# A nanobody against an HNH domain-containing protein from Faecalibaculum rodentium

A phenylalanine set in a short loop between two cysteines marks this site on the HNH domain-containing protein of Faecalibaculum rodentium. Beside the loop lie short strands and a helical face bearing a tyrosine and several lysines. The binder is a nanobody of 115 residues. All structures here are computed, so every effect on binding is a prediction rather than a measurement.

Target sequence: MKYGYCFLCGKWSLLERHHIFGGAYRKKSEKYGLVVDLCGIECHREGPNAAHRNKETMDKLHQYGQKKYMCEHNANIDEFRQEFGKNYL

Starting nanobody: EVQLVESGGGLVQAGESLRLSCAASGSIEFFRSLGWYRQPPGKQREGVAAIYPIGFTSYAESVKGRFAISKANAKNTVYLQMNSLRPEDTAVYYCKVLKDGVEYWGQGTQVTVSS

In silico complex, binder last:
């Protein structure tokens, strides 16, 4: 729990960590730095564009995370799918 | 080191439109934020618009509904579409990016709006 600038909206606020790929892939998201800091109410849980309430936001976060992984590891889509189970692009 | 080059400024009449471009020397896809600032004559630099990694935007109240920020990752370019320009929009417009905790600024492009 820390203050900083929200990854989605840029506002200075108390931040919550959001693992881009959750569930079975939460540890992999942590391992590969696929974690973003979001303001807790507006962007993480409850606002109209919050990751947990807005499919478009979640889809965009998944796409961002996949592109980041592929860039940092020089991985193609098939290699990403092997690691994370699905192609989000 | 990121280099930023603004273009698209000029002299226009009130009510007209301009589109500013900011070309980056490298990939902009994973920058923490990209934005436009402006410095009116004799005043402090002020924020105009920002775009964040997955496309959320923010705007100064004075430009909402008239200006639109966007980016093209394939071209490493951020844009500012400025519609319904007013004399008070006259300023040097600067592109800024935030990467790895470091701010990078362009040299600026002059926008002058005559009445």
């Amino acid at each position: 729990m820390k203050y900083g600038y929200c990854f989605l909206c840029g506002k200075w606020s108390l931040l919550e960590r959001h693992h881009i790929f959750g569930g079975a892939y939460r540890k992999k998201s942590e391992k590969y730095g696929l974690v973003v800091d979001l303001c807790g109410i507006e962007c993480h849980r409850e606002g109209p564009n919050a990751a947990h309430r807005n499919k478009e936001t979640m889809d965009k976060l998944h796409q961002y995370g996949q592109k980041k992984y592929m860039c940092e590891h020089n991985a193609n889509i098939d290699e990403f799918r092997q690691e994370f189970g699905k192609n989000y692009l | 080191e990121v280099q930023l080059v603004e273009s698209g400024g000029g002299l226009v009449q009130a009510g007209e439109s301009l589109r500013l471009s900011c070309a980056a020397s490298g990939s902009i896809e994973f920058f923490r934020s990209l934005g436009w600032y402006r410095q009116p004559p004799g005043k402090q630099r002020e924020g105009v618009a920002a775009i964040y990694p997955i496309g959320f935007t923010s705007y100064a109240e004075s430009v909402k509904g008239r200006f639109a920020i966007s980016k093209a990752n394939a071209k490493n370019t951020v844009y500012l579409q400025m519609n319904s320009l007013r004399p008070e929009d006259t300023a040097v417009y600067y592109c800024k990016v935030l990467k790895d905790g470091v701010e990078y600024w362009g040299q600026g492009t002059q926008v002058t709006v005559s009445s």

Residues are numbered sequentially along each chain, without an antibody numbering scheme. Each mutant is built from the best design so far, called the reference, and compared with it. All mutations are in the nanobody.

## CDR1 and CDR2 at the helix and cysteine loop

The first mutant combines Glu29 to Ile in CDR1 with Phe56 to Trp in CDR2. Glu29 forms a salt bridge with target Lys67, and Phe56 rests against target Leu8 and Asn49. The mutant ranks worse, and its binding geometry is too uncertain to assign contacts. Isoleucine cannot pair with a lysine's charge, and tryptophan may be too bulky beside the loop, but the two effects cannot be separated.

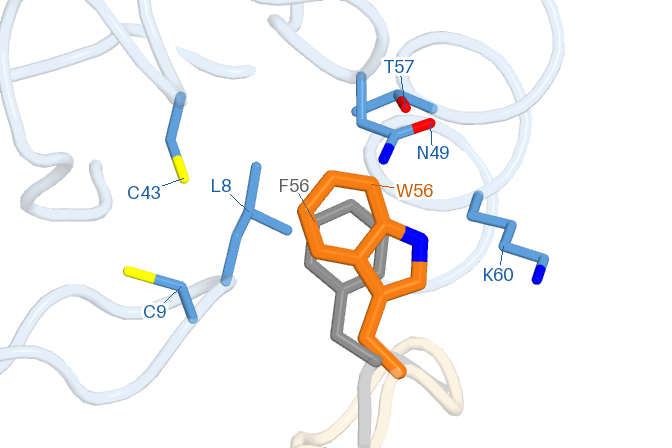
Phe56 to Trp near target Leu8, Cys9 and Asn49, with the old side chain gray, the new one orange and target residues blue. Throughout, dashed lines are the polar contacts of just the one model drawn; the discussion ignores those that don't recur across predictions.

Glu29 to Asn is next paired with Phe30 to Met. Both positions face the target helix, where Glu29 meets Lys67 and the Phe30 ring lies against Tyr64, Lys67, Lys68 and Cys71. This pair also ranks worse, with no reliable placement on the target. Losing the charge, trading a broad ring for a flexible chain, or both could be responsible.

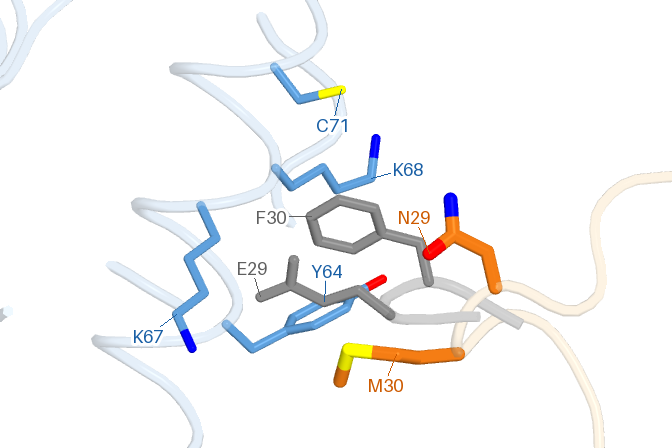
Glu29 to Asn and Phe30 to Met beside target Tyr64, Lys67, Lys68 and Cys71.

Tyr52 to Gly removes a CDR2 side chain that covers target Leu8, Cys9 and Gly10. The result ranks worse than the reference, and the model does not settle on a binding mode. Glycine probably leaves this stretch of the target uncovered, and it may also loosen CDR2.

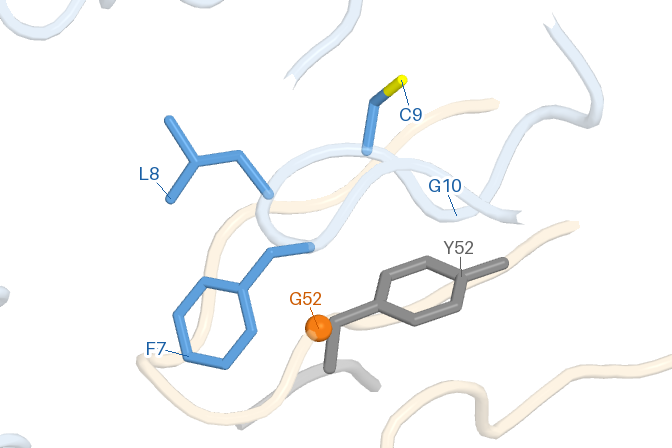
Tyr52 to Gly beside target Phe7, Leu8, Cys9 and Gly10.

Glu29 to Trp, made alone, replaces the partner of target Lys67 with a large neutral ring. It ranks worse and yields no trustworthy contacts. Every replacement of Glu29 so far removes the negative charge, which suggests that the salt bridge helps hold the starting arrangement, although bulk could also matter here.

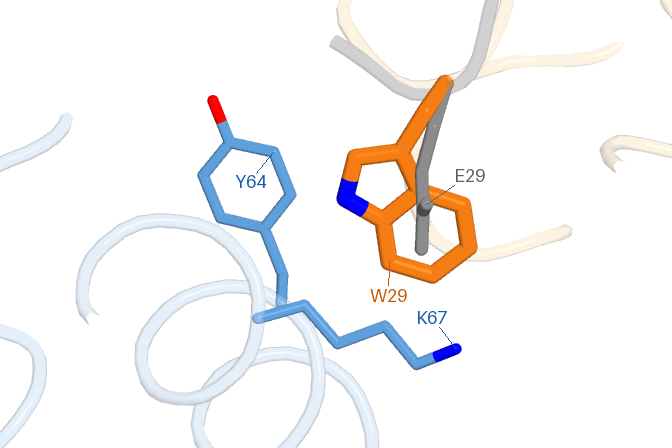
Glu29 to Trp near target Tyr64 and Lys67.

Ile54 to Leu alters a CDR2 residue lying between loop and helix, against target Leu8, Lys60, Leu61 and Tyr64. This mutant ranks better and becomes the reference. Leu54 keeps those neighbors and also reaches target Phe7. Leucine is similarly hydrophobic but branches farther from the backbone, a shape that seems to fit this nonpolar patch more closely.

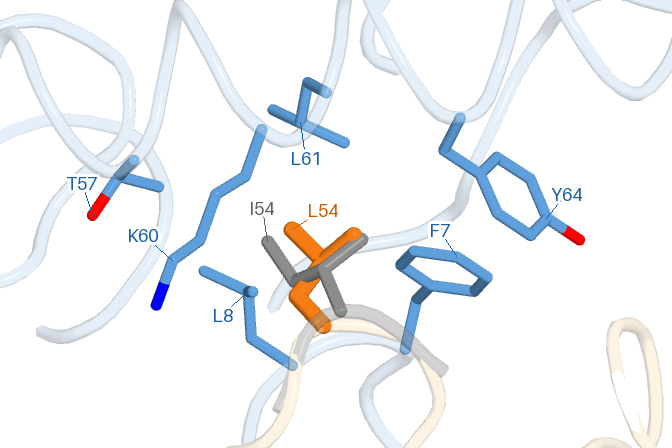
Ile54 to Leu among target Phe7, Leu8, Lys60, Leu61 and Tyr64.

## CDR2 over target residues 7 to 10

Tyr52 to Arg and Leu54 to Thr are introduced together. Tyr52 now touches target Cys9 and Gly10, while Leu54 fills the patch around Phe7, Leu8 and Tyr64. The mutant ranks far worse, and no dependable complex emerges. Arginine brings a charge to an uncharged stretch and threonine offers less nonpolar surface, so either could contribute.

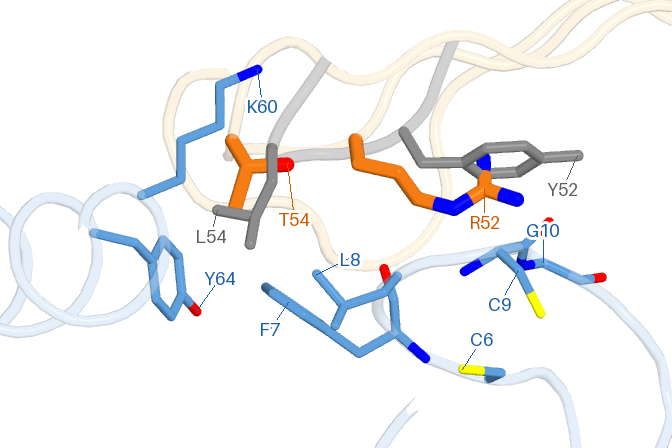
Tyr52 to Arg and Leu54 to Thr near target Phe7, Leu8, Cys9, Gly10 and Tyr64.

Another mutant joins Glu29 to Tyr with Tyr52 to Lys, changing the residues that meet target Lys67 and target Cys9 and Gly10, respectively. It too ranks far worse, with its position on the target unresolved. The salt bridge is no longer possible, and lysine has no obvious acidic partner on the cysteine loop.

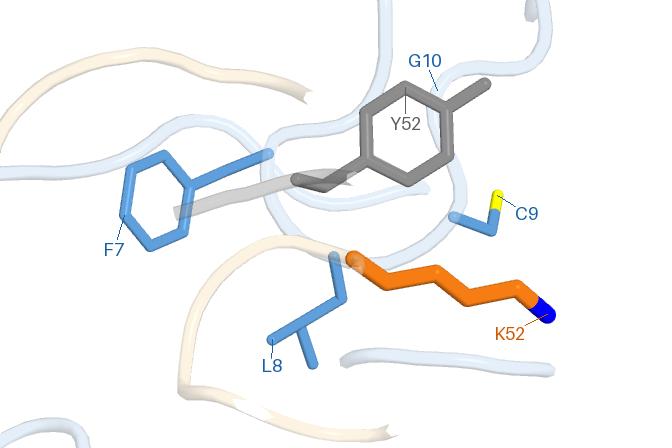
Tyr52 to Lys beside target Phe7, Leu8, Cys9 and Gly10.

Tyr52 to His accompanies Phe56 to Ile. The original rings lie against target Cys9 and Gly10 and against target Leu8 and Asn49, respectively. The ranking is far worse, and the predicted docking is unreliable. Both replacements are smaller, and histidine is more polar, so together they may cover the loop poorly.

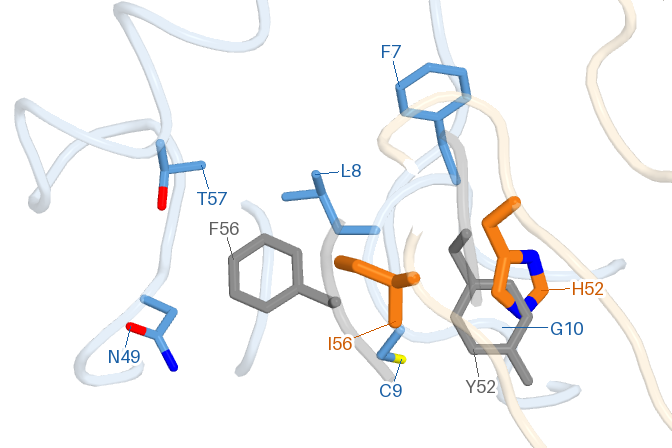
Tyr52 to His and Phe56 to Ile near target Leu8, Cys9, Gly10 and Asn49.

Glu29 to Lys with Tyr52 to Asp reverses the charge facing target Lys67 and puts an acid where the ring meets target Cys9 and Gly10. This combination ranks far worse, again without a credible binding geometry. Lysine could repel Lys67, and aspartate would be costly to bury. Neither charge sign has fared well at position 52, though each comes with a second mutation.

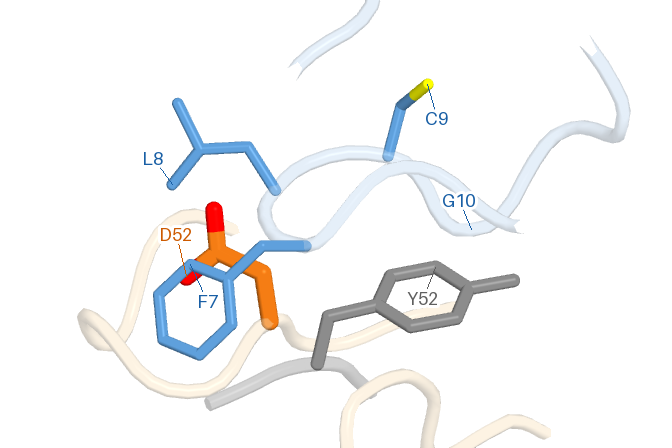
Tyr52 to Asp beside target Phe7, Leu8, Cys9 and Gly10.

## CDR1 and CDR3 beside the target strands

Arg32 to Gln in CDR1 is combined with Gly101 to Leu in CDR3. Arg32 donates a hydrogen bond to the backbone of target Tyr5, whereas Gly101 makes no persistent contact. The mutant ranks better, and both mutations are carried forward. Neither new side chain touches the target consistently, so the contacts do not explain the gain, and it cannot be assigned to either mutation.

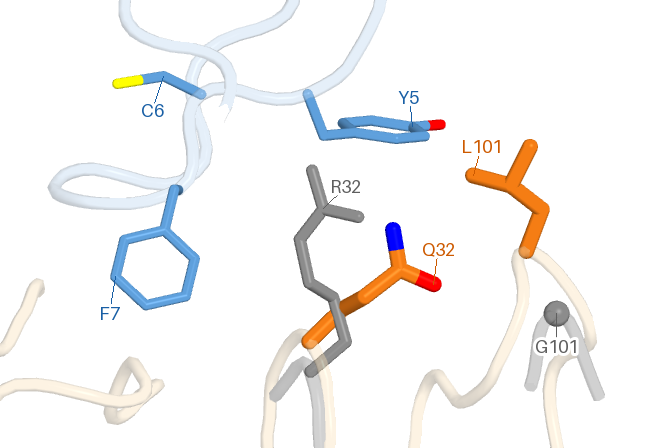
Arg32 to Gln and Gly101 to Leu, with target Tyr5, Cys6 and Phe7.

## The cysteine loop and its neighboring strands

Tyr52 to Met is made together with Asp100 to Asn in CDR3. In the current reference, Tyr52 covers target Leu8, Cys9 and Gly10 and hydrogen-bonds to the Cys9 backbone, while Asp100 has no lasting partner. The mutant ranks far worse.

The nanobody shifts, bringing Met52 against target Tyr5, Phe7 and Gly10 and Asn100 into a hydrogen bond with target Lys68. Binder Phe30 gains a backbone hydrogen bond to target Tyr64, and binder Ser58 reaches target Gly10. However, the Glu29 salt bridge disappears, binder Leu54 leaves target Tyr64, and binder Phe56 leaves target Asn49. The new contacts apparently fail to make up for these losses.

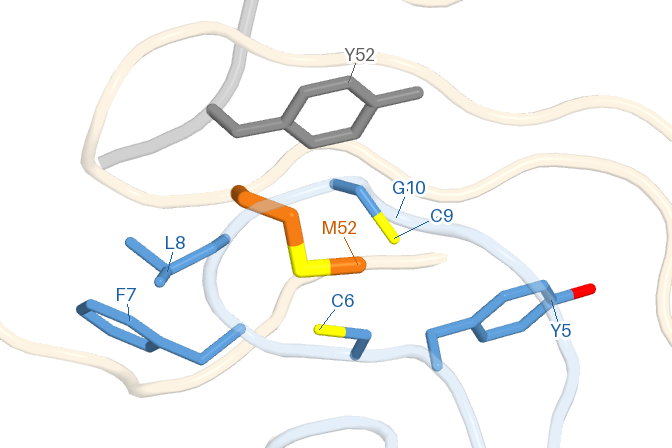
Tyr52 to Met beside the target segment from Tyr5 to Gly10.

Leu54 to Ile is paired with Phe56 to Asn. Leu54 sits among target Phe7, Leu8, Lys60, Leu61 and Tyr64, and Phe56 touches target Leu8 and Asn49. This mutant ranks worse. Ile54 keeps the same neighbors, while Asn56 loses Asn49 but stays against Leu8 and hydrogen-bonds to its backbone. The earlier preference for leucine at position 54 may account for the decline, but the lost ring could too.

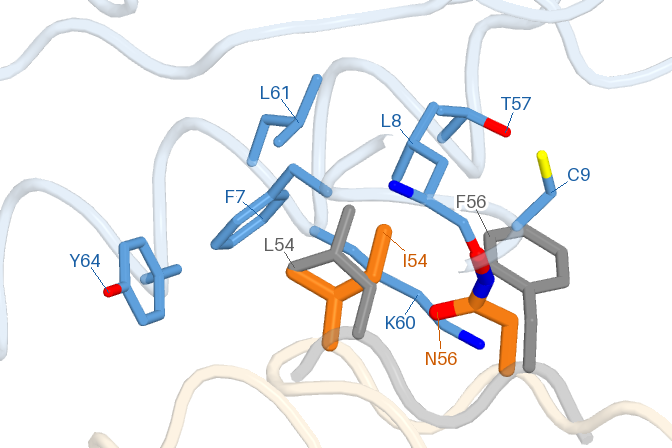
Leu54 to Ile and Phe56 to Asn near target Phe7, Leu8, Cys9 and Tyr64.

Tyr52 to Met and Phe56 to Asn now appear together, replacing the ring over target Leu8, Cys9 and Gly10 and the ring against target Leu8 and Asn49. The pair ranks better and enters the reference.

The nanobody again shifts. Met52 lies against target Tyr5, Phe7 and Gly10, and Asn56 touches target Cys9 and hydrogen-bonds to the Leu8 backbone. Binder Phe30 gains a backbone hydrogen bond to target Tyr64, while binder Gln32 meets target Phe7 and bonds to the Val35 backbone. The Glu29 salt bridge is lost, as are the contacts of binder Leu54 with target Leu8 and Lys60. Each mutation has already appeared in a lower-ranking mutant, so the benefit seems to depend on context. Perhaps the small polar Asn56 suits the arrangement adopted with Met52 better than phenylalanine does.

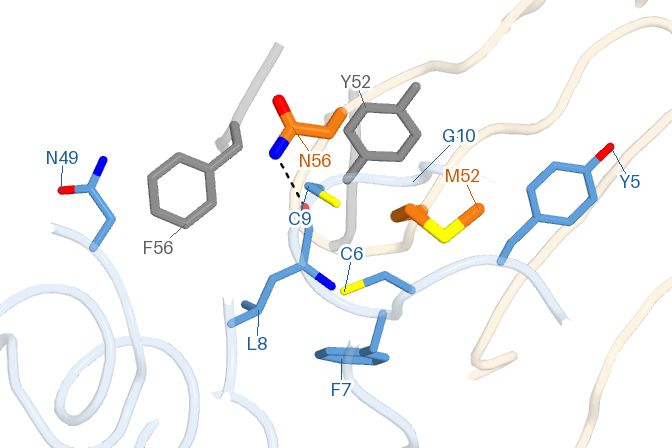
Tyr52 to Met and Phe56 to Asn near target Tyr5, Phe7, Leu8, Cys9 and Gly10.

Pro53 to Glu and Ser58 to Phe alter two further CDR2 positions. Pro53 nestles against target Phe7 and Tyr64, and Ser58 touches target Tyr5 and hydrogen-bonds to the Gly10 backbone. The mutant ranks far worse and cannot be placed with confidence. Glutamate puts a charge against aromatic rings and removes proline's rigidity, while phenylalanine lacks serine's hydroxyl and needs much more room. Either change could disrupt the fit.

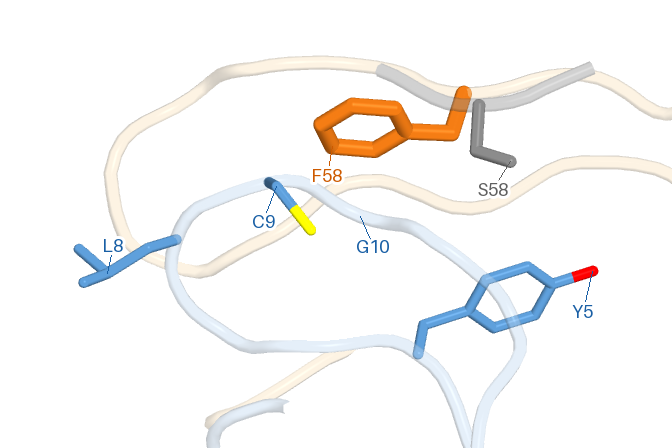
Ser58 to Phe near target Tyr5, Leu8, Cys9 and Gly10.

## CDR1 and CDR3 at the charged rim

Gln32 to Arg is combined with Leu101 to Asp. Gln32 touches target Phe7 and bonds to the Val35 backbone, and Leu101 now rests against Val35. The ranking is about the same, so the reference stays. Arg32 contacts target Val35 and bonds to the backbones of Gly33 and Val35, but approaches the positive Arg17. Asp101 forms a salt bridge with that arginine while lying near the negative target Asp37. Attraction and repulsion may roughly cancel.

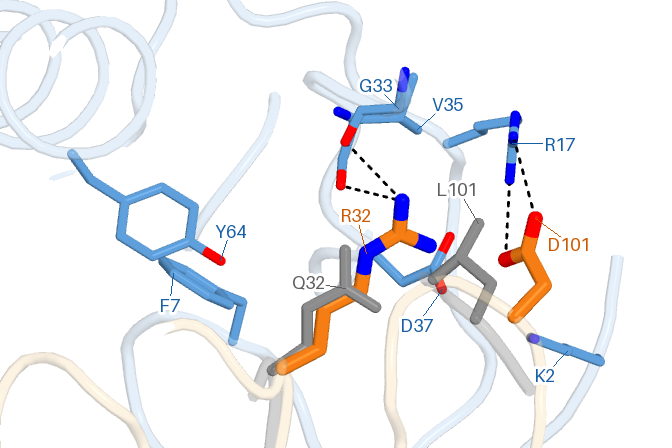
Gln32 to Arg and Leu101 to Asp near target Phe7, Arg17, Gly33, Val35 and Asp37.

Asp100 to Asn, this time alone, neutralizes a residue that now forms a salt bridge with target Lys68 and sits close to target Glu72. The mutant ranks level with the reference and is not retained. Asn100 hydrogen-bonds to Lys68, plausibly trading some attraction for relief from repulsion. This hints that Asn100 was not the sole cause of the earlier drop with Met52, although the background differs.

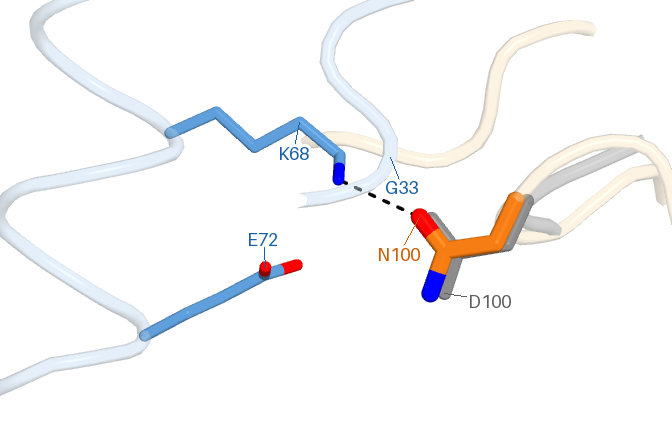
Asp100 to Asn near target Lys68 and Glu72.

Leu34 to Met changes a CDR1 residue with no stable target contact. The ranking is essentially unchanged, and leucine is kept. Met34 also stays clear of the target, as might be expected for a conservative exchange outside the interface.

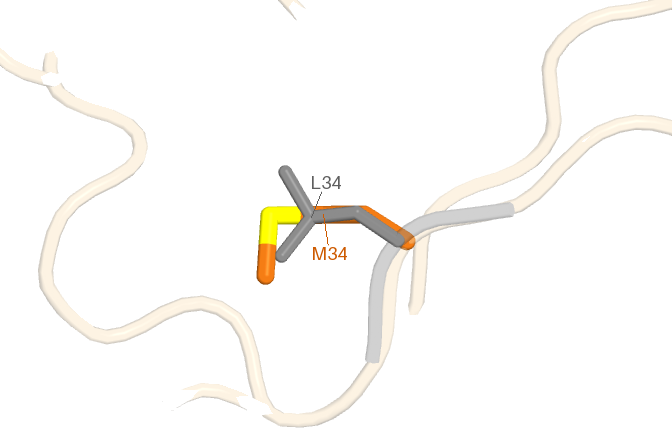
Leu34 to Met, with no target residue close enough to be drawn.

## What the target wants from a binder

The best design carries Arg32 to Gln, Tyr52 to Met, Ile54 to Leu, Phe56 to Asn and Gly101 to Leu. It ranks far better than the starting nanobody, and its predicted interface is of moderate confidence.

Final nanobody: EVQLVESGGGLVQAGESLRLSCAASGSIEFFQSLGWYRQPPGKQREGVAAIMPLGNTSYAESVKGRFAISKANAKNTVYLQMNSLRPEDTAVYYCKVLKDLVEYWGQGTQVTVSS

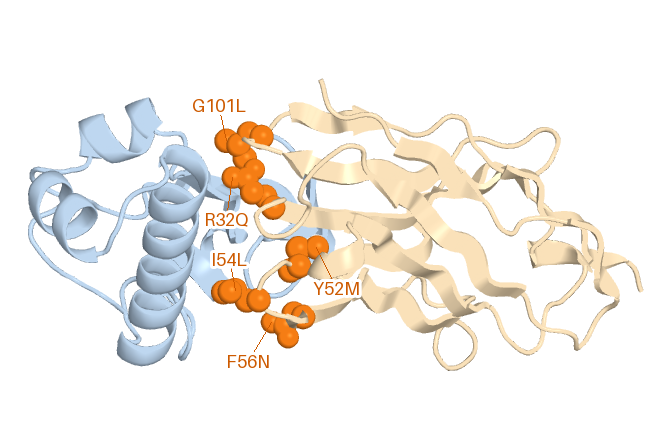
The final complex, with the target pale blue, the nanobody pale orange and side chains that differ from the start shown as orange spheres.

The predictions favor nonpolar cover for the target's aromatic residues. Binder Met52, Pro53 and Leu54 gather around target Phe7, with Pro53 also meeting Tyr64, and leucine is preferred to isoleucine at position 54 in the starting arrangement. Binder Phe30 lays its ring along the helix from Tyr64 to Cys71. Target Tyr5 is covered by binder Tyr37, Ala50, Met52 and Ser58.

The target's exposed backbone appears to suit neutral polar side chains: binder Asn56 at Leu8, Ser58 at Gly10 and Gln32 at Val35. Met52 and Asn56 are favored as a pair, and neither is shown to help alone. Positions 100 and 101 face mixed charges, and the exchanges tried there on the best design bring no predicted gain.

The models argue against glycine at position 52 and, from paired mutations only, against charges at 52 or 53, threonine at 54 and a bulky ring at 58. Glu29 appears worth keeping while it pairs with target Lys67, but the best design does without that salt bridge, so its value seems to depend on how the nanobody sits.